User: The target is the carrier domain-containing protein from Dietzia timorensis.

Target sequence: MTDAAQARKRALDVVEAMAPNPPVGGLQPELRLIDDLGFDSLRLVELTMALEDALELDPIPQARLAGVMTVDAVQDLAAEMKGSGS

Starting minibinder: SKDEAEYVLFMADNLPTLKKAAEERAKSIGDPKYGKRLLKKVKDVEAFLPIGLEAVKRAAAAGLLN

Backbone model:
Amino acid sequence: MTDAAQARKRALDVVEAMAPNPPVGGLQPELRLIDDLGFDSLRLVELTMALEDALELDPIPQARLAGVMTVDAVQDLAAEMKGSGS
Amino acid sequence: SKDEAEYVLFMADNLPTLKKAAEERAKSIGDPKYGKRLLKKVKDVEAFLPIGLEAVKRAAAAGLLN
Repeated sequence: MTDAAQARKRALDVVEAMAPNPPVGGLQPELRLIDDLGFDSLRLVELTMALEDALELDPIPQARLAGVMTVDAVQDLAAEMKGSGS
Repeated sequence: SKDEAEYVLFMADNLPTLKKAAEERAKSIGDPKYGKRLLKKVKDVEAFLPIGLEAVKRAAAAGLLN
């Protein structure tokens, strides 16, 4: 499994574990963190910390986090942060 | 983009709530390293928001949010 593919899987696991309103049938890529999964402002910050830990990343810049509002956007961020060094 | 605007506007509206919740979380969790890290993240969000809000304002004026 590539670093990017592994990063996407780990990111999905983190989002699933932290979502206050987990969906029936599992996470789908288009689900929105706030409106569909129930994240609030504190949960979004804690999600960032959990992603950094799970992926062993340095702190993620706020500019990169802006716009990460769907399940697939979190996975894309994870892949970018881990897979860019391939 | 619309999602960048969503993030920035949501976090700006919720900044006072976020600060309060993070302080309470940091005190209650019993892990001082986690608490300090959490509060640092909140300060980073606060520092970013003026930049993000200006970017949202410029994008709205250019018609890029619809």

All structures and binding effects here are computed predictions, not laboratory measurements.

Binder Leu18 touches target Ser41, Leu42 and Val45, while binder Ala22 grazes Leu42. If we make L18I/A22W, do we lose predicted affinity?

Model: Yes, predicted affinity falls sharply. Ile18 keeps only target Ser41, and Trp22 adds little contact. Lost hydrophobic packing is a likely cause. The starting sequence remains the working design.

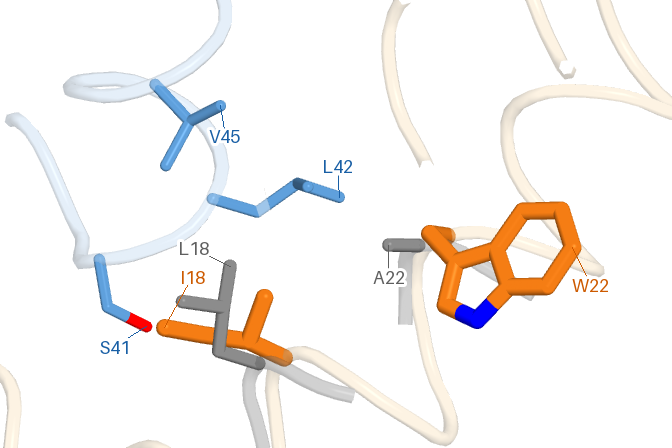
L18I/A22W beside target Ser41, Leu42 and Val45, with old side chains gray, new ones orange and target residues blue. In every panel, a dashed line is a polar contact in that particular model; the text goes by what most predictions agree on, which may be fewer bonds.

User: Binder Tyr34 hydrogen-bonds to target Glu46 and touches Met49. Binder Leu38 meets target Leu42, Val45 and Met49, and binder Phe48 covers target Gln62, Ala63 and Ala66. Is predicted binding gained or reduced with Y34F/L38F/F48L?

Model: Greatly reduced, in the model. Phe34 loses the hydrogen bond, Leu48 loses target Ala66, and Phe38 brings a nonpolar ring against target Glu46. Any of these could contribute.

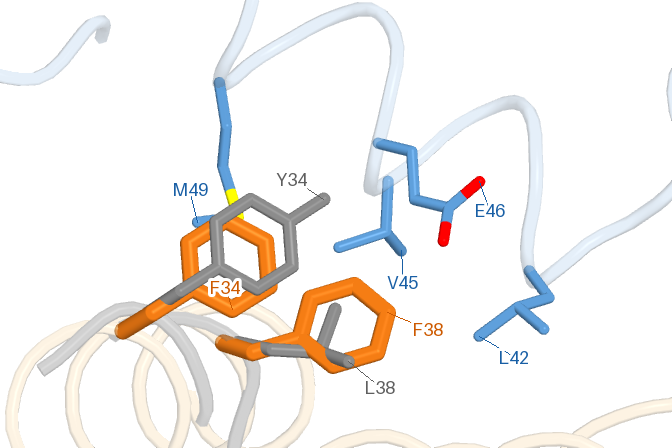
Y34F/L38F beside target Leu42, Val45, Glu46 and Met49.

User: Binder Val45 only brushes the target's Val45 and Gln62. What would you expect from Y34F/V45L, which also revisits that tyrosine?

Model: Expect roughly unchanged binding, so neither mutation is kept. The hydrogen bond to target Glu46 disappears, while binder Leu45 and Tyr7 gain contact with target Gln62 and Leu65, respectively. The bond may be dispensable, or the new packing may compensate.

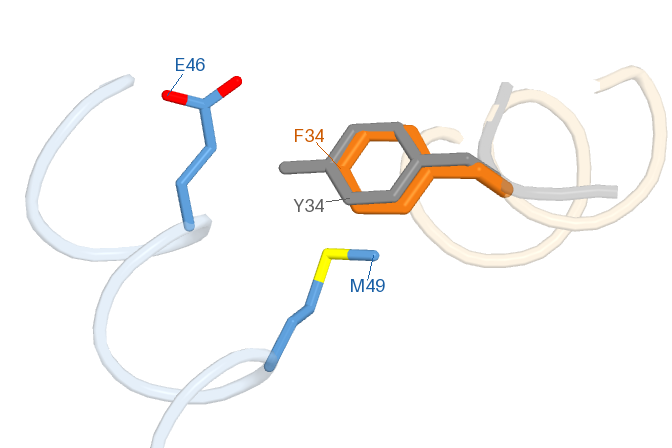
Y34F beside target Glu46 and Met49.

User: Binder Asp44, like binder Val45, skims target Gln62. What does D44N/V45E do to predicted binding?

Model: It weakens predicted binding. Asn44 stays peripheral, and Glu45 hydrogen-bonds to target Gln62. That bond may not repay the cost of partly burying a charge.

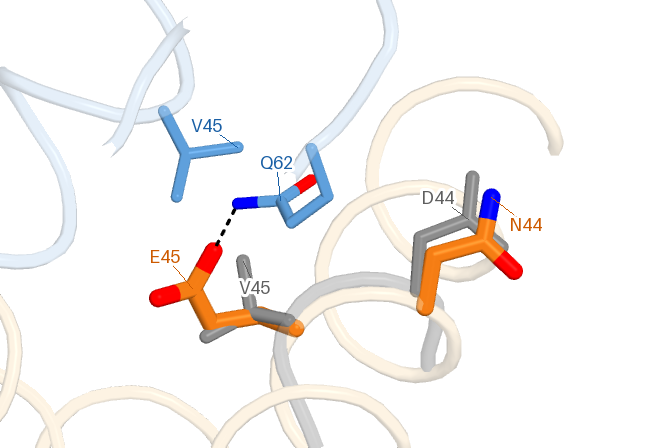
D44N/V45E beside target Val45 and Gln62.

User: Binder Asp44 and Phe48 both border target Gln62. Is D44R/F48I predicted to bind more strongly than the working design?

Model: No, it is predicted to be weaker. Arg44 hardly engages, and Ile48 loses target Ala63 and Ala66, suggesting that this patch needs a broad ring to span it.

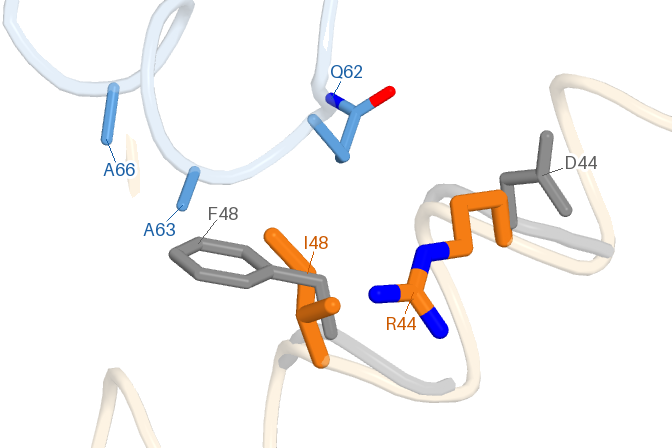
D44R/F48I beside target Gln62, Ala63 and Ala66.

User: Binder Glu6 forms a salt bridge with target Arg32, near Asp35 and against Met69. Binder Leu38 sits among target Leu42, Val45 and Met49. Evaluate the effect of E6A/L38E on predicted affinity.

Model: Predicted affinity decreases greatly. The binder cannot be placed reliably, so its new contacts are unknown. A carboxylate plausibly suits Leu38's hydrophobic surroundings poorly.

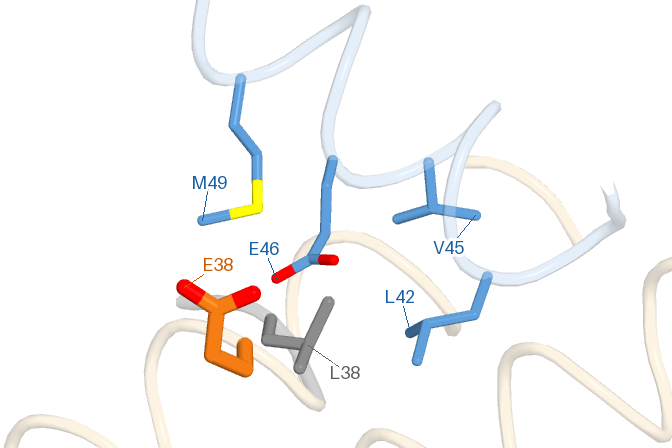
L38E overlaid on the working design's pose, beside target Leu42, Val45, Glu46 and Met49.

User: Binder Leu18 lies against target Ser41, Leu42 and Val45, and binder Arg25 pairs with target Glu46. If we make L18E/R25A, do we lose predicted affinity?

Model: Yes, computed affinity drops steeply. Glu18 approaches the negatively charged target Asp40, and Ala25 loses the salt bridge. Both changes probably hurt.

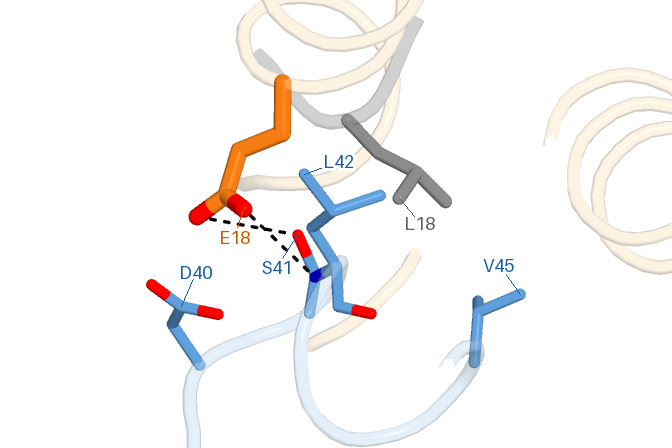
L18E beside target Asp40, Ser41, Leu42 and Val45.

User: Binder Glu6 lies by target Arg32, Asp35 and Met69, while binder Ala55 has no lasting target contact. Is predicted binding gained or reduced with E6A/A55K?

Model: Gained, by prediction, and this becomes the working design. Neither new residue holds a target contact, though binder Arg25 now reaches target Leu42. Relieving repulsion from target Asp35 may help, as may a more positive binder facing an acidic target. This also points to L38E as the problem in E6A/L38E.

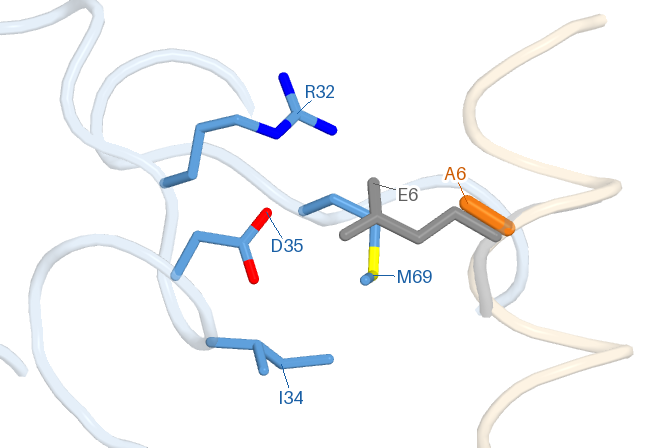
E6A beside target Arg32, Ile34, Asp35 and Met69.

User: Binder Ala22 grazes target Leu42, and Asp31 in the binder's loop has no stable target partner. What would you expect from A22R/D31S?

Model: Expect stronger binding, probably, and both mutations carry forward. Arg22 still only grazes target Leu42 and Ser31 stays uninvolved, so contacts don't explain the gain. The shift toward positive charge might.

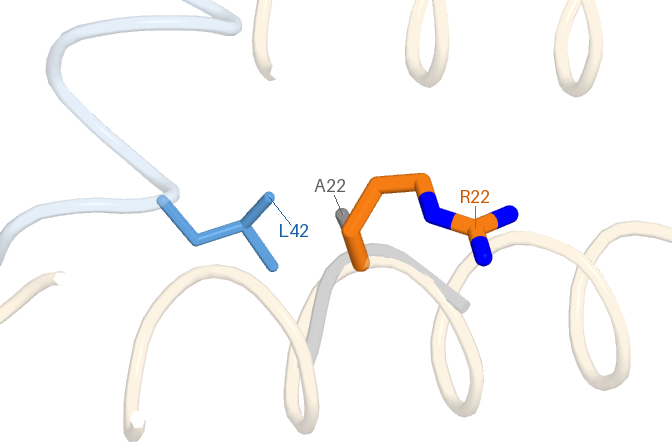
A22R beside target Leu42.

User: Binder Glu4 touches target Ala66, and binder Phe10 nestles among target Ile34, Asp40, Ser41 and Leu44. What does E4Y/F10L do to predicted binding?

Model: Nothing notable; predicted binding holds steady and the working design stays. Tyr4 retains target Ala66, while Leu10 keeps only target Ile34. Tyr4, or binder Met11 newly reaching target Leu44, may offset the loss.

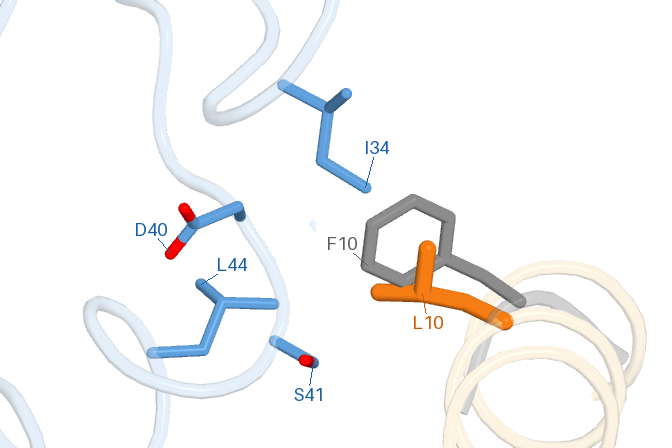
F10L beside target Ile34, Asp40, Ser41 and Leu44.

User: Take those same positions plus binder Ala21, which touches target Leu42. Is E4D/F10V/A21L a stronger predicted binder than the working design?

Model: No, it is modelled as far weaker. Asp4 scarcely reaches the target, Val10 keeps only target Ile34, and Leu21 stays on target Leu42. Binder Asp3 and Phe48 also lose contacts, so the damage may be spread out.

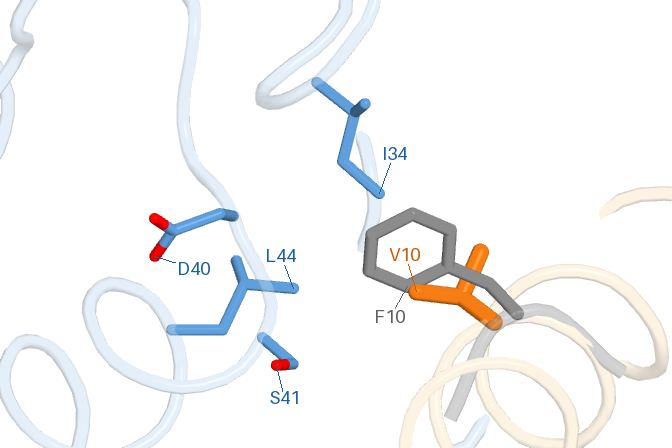
F10V beside target Ile34, Asp40, Ser41 and Leu44.

User: Binder Asp3 forms a salt bridge with target Arg32 and touches Gly67 and Met69. Binder Phe10 fills the patch around target Ile34. Evaluate the effect of D3S/F10M on predicted affinity.

Model: Predicted affinity decreases. Ser3 retains only target Gly67, and Met10 only target Ile34. Since E4Y/F10L tolerates losing the ring, the missing salt bridge is a reasonable suspect.

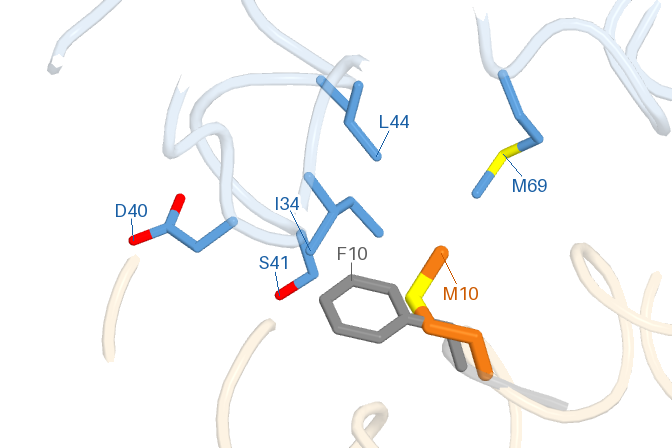
F10M beside target Ile34, Asp40, Ser41, Leu44 and Met69.

User: Binder Arg25 pairs with target Glu46 and touches Leu42, close to Arg43. Binder Leu38 now contacts target Leu42 and Met49. If we make R25N/L38T, do we lose predicted affinity?

Model: Yes, predicted affinity falls a long way, and no dependable bound arrangement emerges. These shorter, polar side chains probably sacrifice both charge pairing and hydrophobic contact.

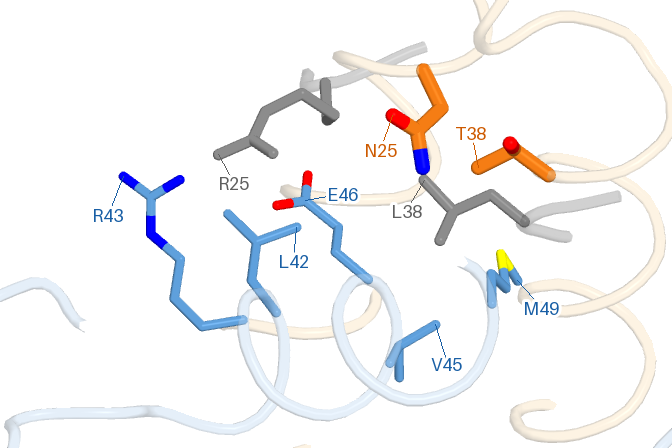
R25N/L38T beside target Leu42, Arg43, Val45, Glu46 and Met49.

User: Binder Lys41 crosses target Val45 and Met49 to pair with Glu52. Binder Asp3 pairs with target Arg32, and binder Leu38 meets target Leu42 and Met49. Is predicted binding gained or reduced with D3N/L38E/K41S?

Model: Severely reduced, by prediction, with the binder's placement uncertain. Glutamate again likely clashes with hydrophobic surroundings, and removing the salt bridges may compound that.

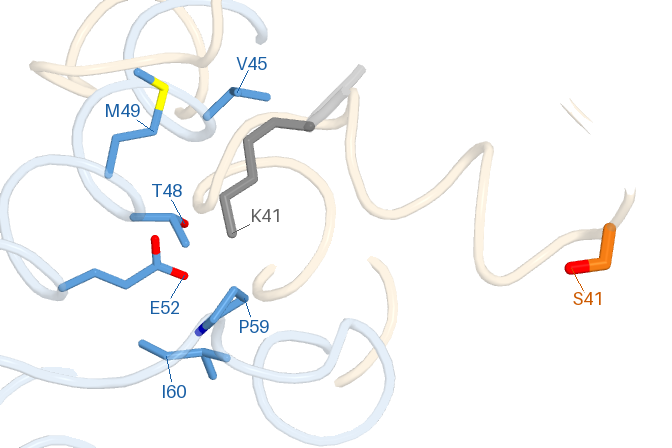
K41S overlaid on the working design's pose, beside target Val45, Thr48, Met49 and Glu52.

User: Binder Arg25 bridges to target Glu46, and binder Phe48 spans target Gln62, Ala63 and Ala66. What would you expect from R25F/F48L?

Model: Expect much weaker binding. Phe25 makes no persistent contact, Leu48 keeps only target Gln62, and binder Tyr7 loses its hydrogen bond to that glutamine. Losses at both sites probably add up.

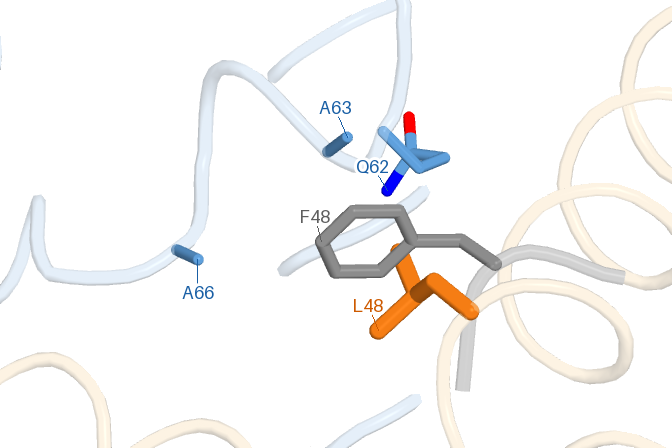
F48L beside target Gln62, Ala63 and Ala66.

User: Binder Tyr7 hydrogen-bonds to target Gln62 and touches Ala66 and Met69, sharing the first two with binder Phe48. What does Y7L/F48M do to predicted binding?

Model: It weakens predicted binding greatly. Leu7 retains only target Met69, and Met48 only target Gln62. Neither covers target Ala66, which the aromatic rings seem better shaped to reach.

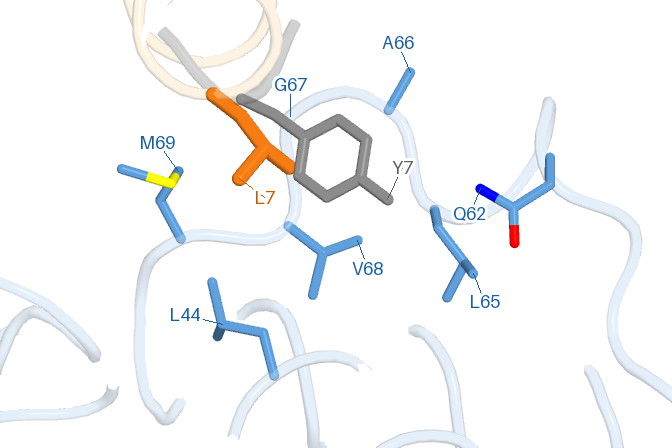
Y7L beside target Gln62, Leu65, Ala66 and Met69.

User: Binder Leu38 and Lys41 share target Met49, with the lysine also bridging to target Glu52. Is L38M/K41M predicted to bind more strongly than the working design?

Model: No, predicted binding is weaker. Met38 adds target Val45 and Glu46, and Met41 adds target Thr48, but the salt bridge is gone. The extra packing apparently cannot replace it.

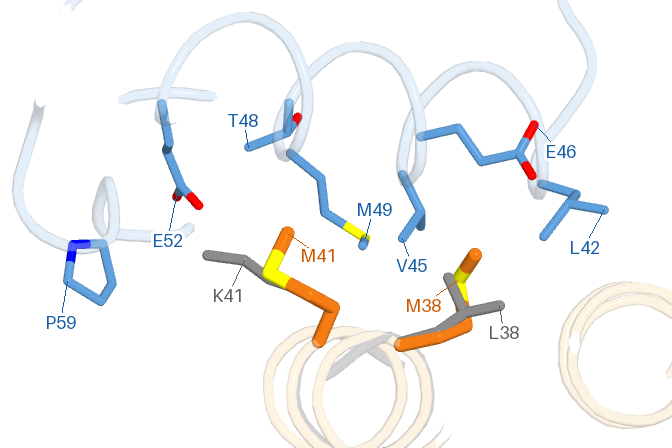
L38M/K41M beside target Val45, Glu46, Thr48, Met49 and Glu52.

User: Binder Glu4 touches target Ala66, binder Arg25 pairs with target Glu46 near Arg43, and binder Val45 skims target Gln62. Evaluate the effect of E4F/R25K/V45L on predicted affinity.

Model: Predicted affinity increases, making this the working design. Phe4 retains target Ala66, and Lys25 keeps the salt bridge without approaching the like-charged target Arg43. Leu45 settles against target Gln62, while binder Tyr7 and Leu38 gain target Leu65 and Val45, respectively. Less repulsion and fuller packing may both help, though no single mutation can be credited.

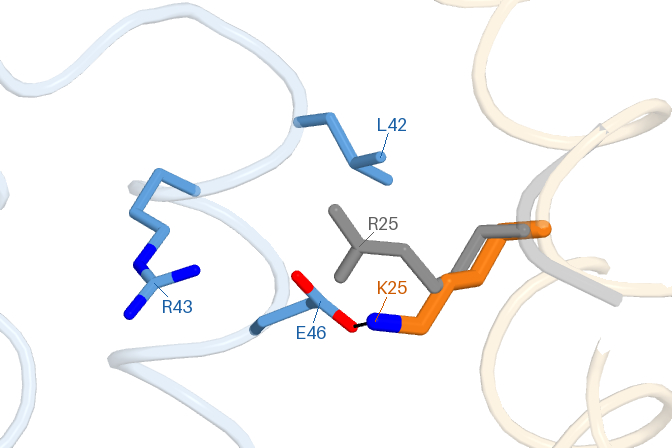
R25K beside target Leu42, Arg43 and Glu46.

User: Binder Tyr7 now engages target Gln62, Leu65, Ala66 and Met69, and binder Lys25 engages target Leu42 and Glu46. If we make Y7Q/K25L, do we lose predicted affinity?

Model: Yes, predicted affinity falls heavily, leaving no trustworthy model of the contacts. Removing both aromatic packing and a salt bridge is the likely reason.

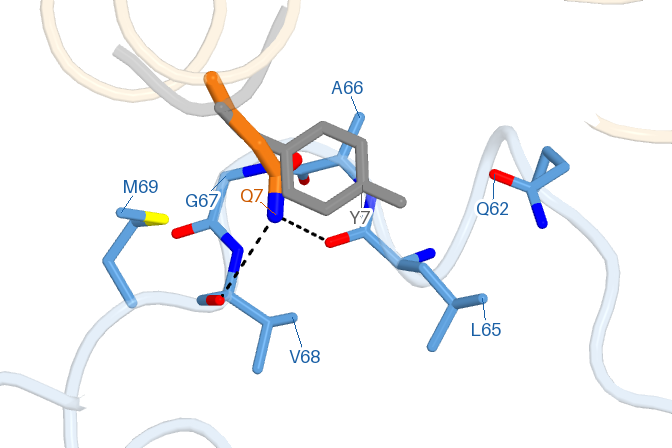
Y7Q beside target Gln62, Leu65, Ala66 and Met69.

User: Which design comes out best overall?

Model: The one carrying E4F/E6A/A22R/R25K/D31S/V45L/A55K, which is predicted to bind far better than the start, with a confidently modelled interface.

Final sequence: SKDFAAYVLFMADNLPTLKKAREEKAKSIGSPKYGKRLLKKVKDLEAFLPIGLEKVKRAAAAGLLN

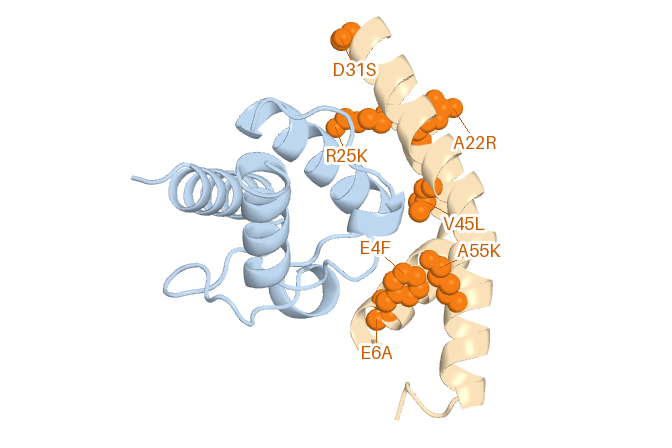
The final complex, with the target pale blue, the binder pale orange and the mutated side chains as orange spheres.

User: What does this target want from a binder?

Model: The predictions favor a hydrophobic center edged with complementary charges. Binder Leu18 and Leu38 cover the target's Leu42, Val45 and Met49 patch. The binder's aromatic Tyr7 and Phe48, joined by Leu45, cover the region around target Gln62 and Ala66. At binder position 10, phenylalanine makes the broadest contact, though leucine is tolerated alongside E4Y.

Around the edge, they favor binder Asp3 opposite target Arg32, binder Lys25 opposite target Glu46, and binder Lys41 opposite target Glu52. Binder Arg37 pairs with target Glu52 and Asp53 but is never varied. Every improved variant also sheds a peripheral acidic residue.

Because the mutations come in groups, individual preferences remain inferences. The predictions argue against acidic side chains at binder positions 18, 38 and 45, against smaller replacements for the rings at 7 and 48, and against neutral residues at 3, 25 and 41.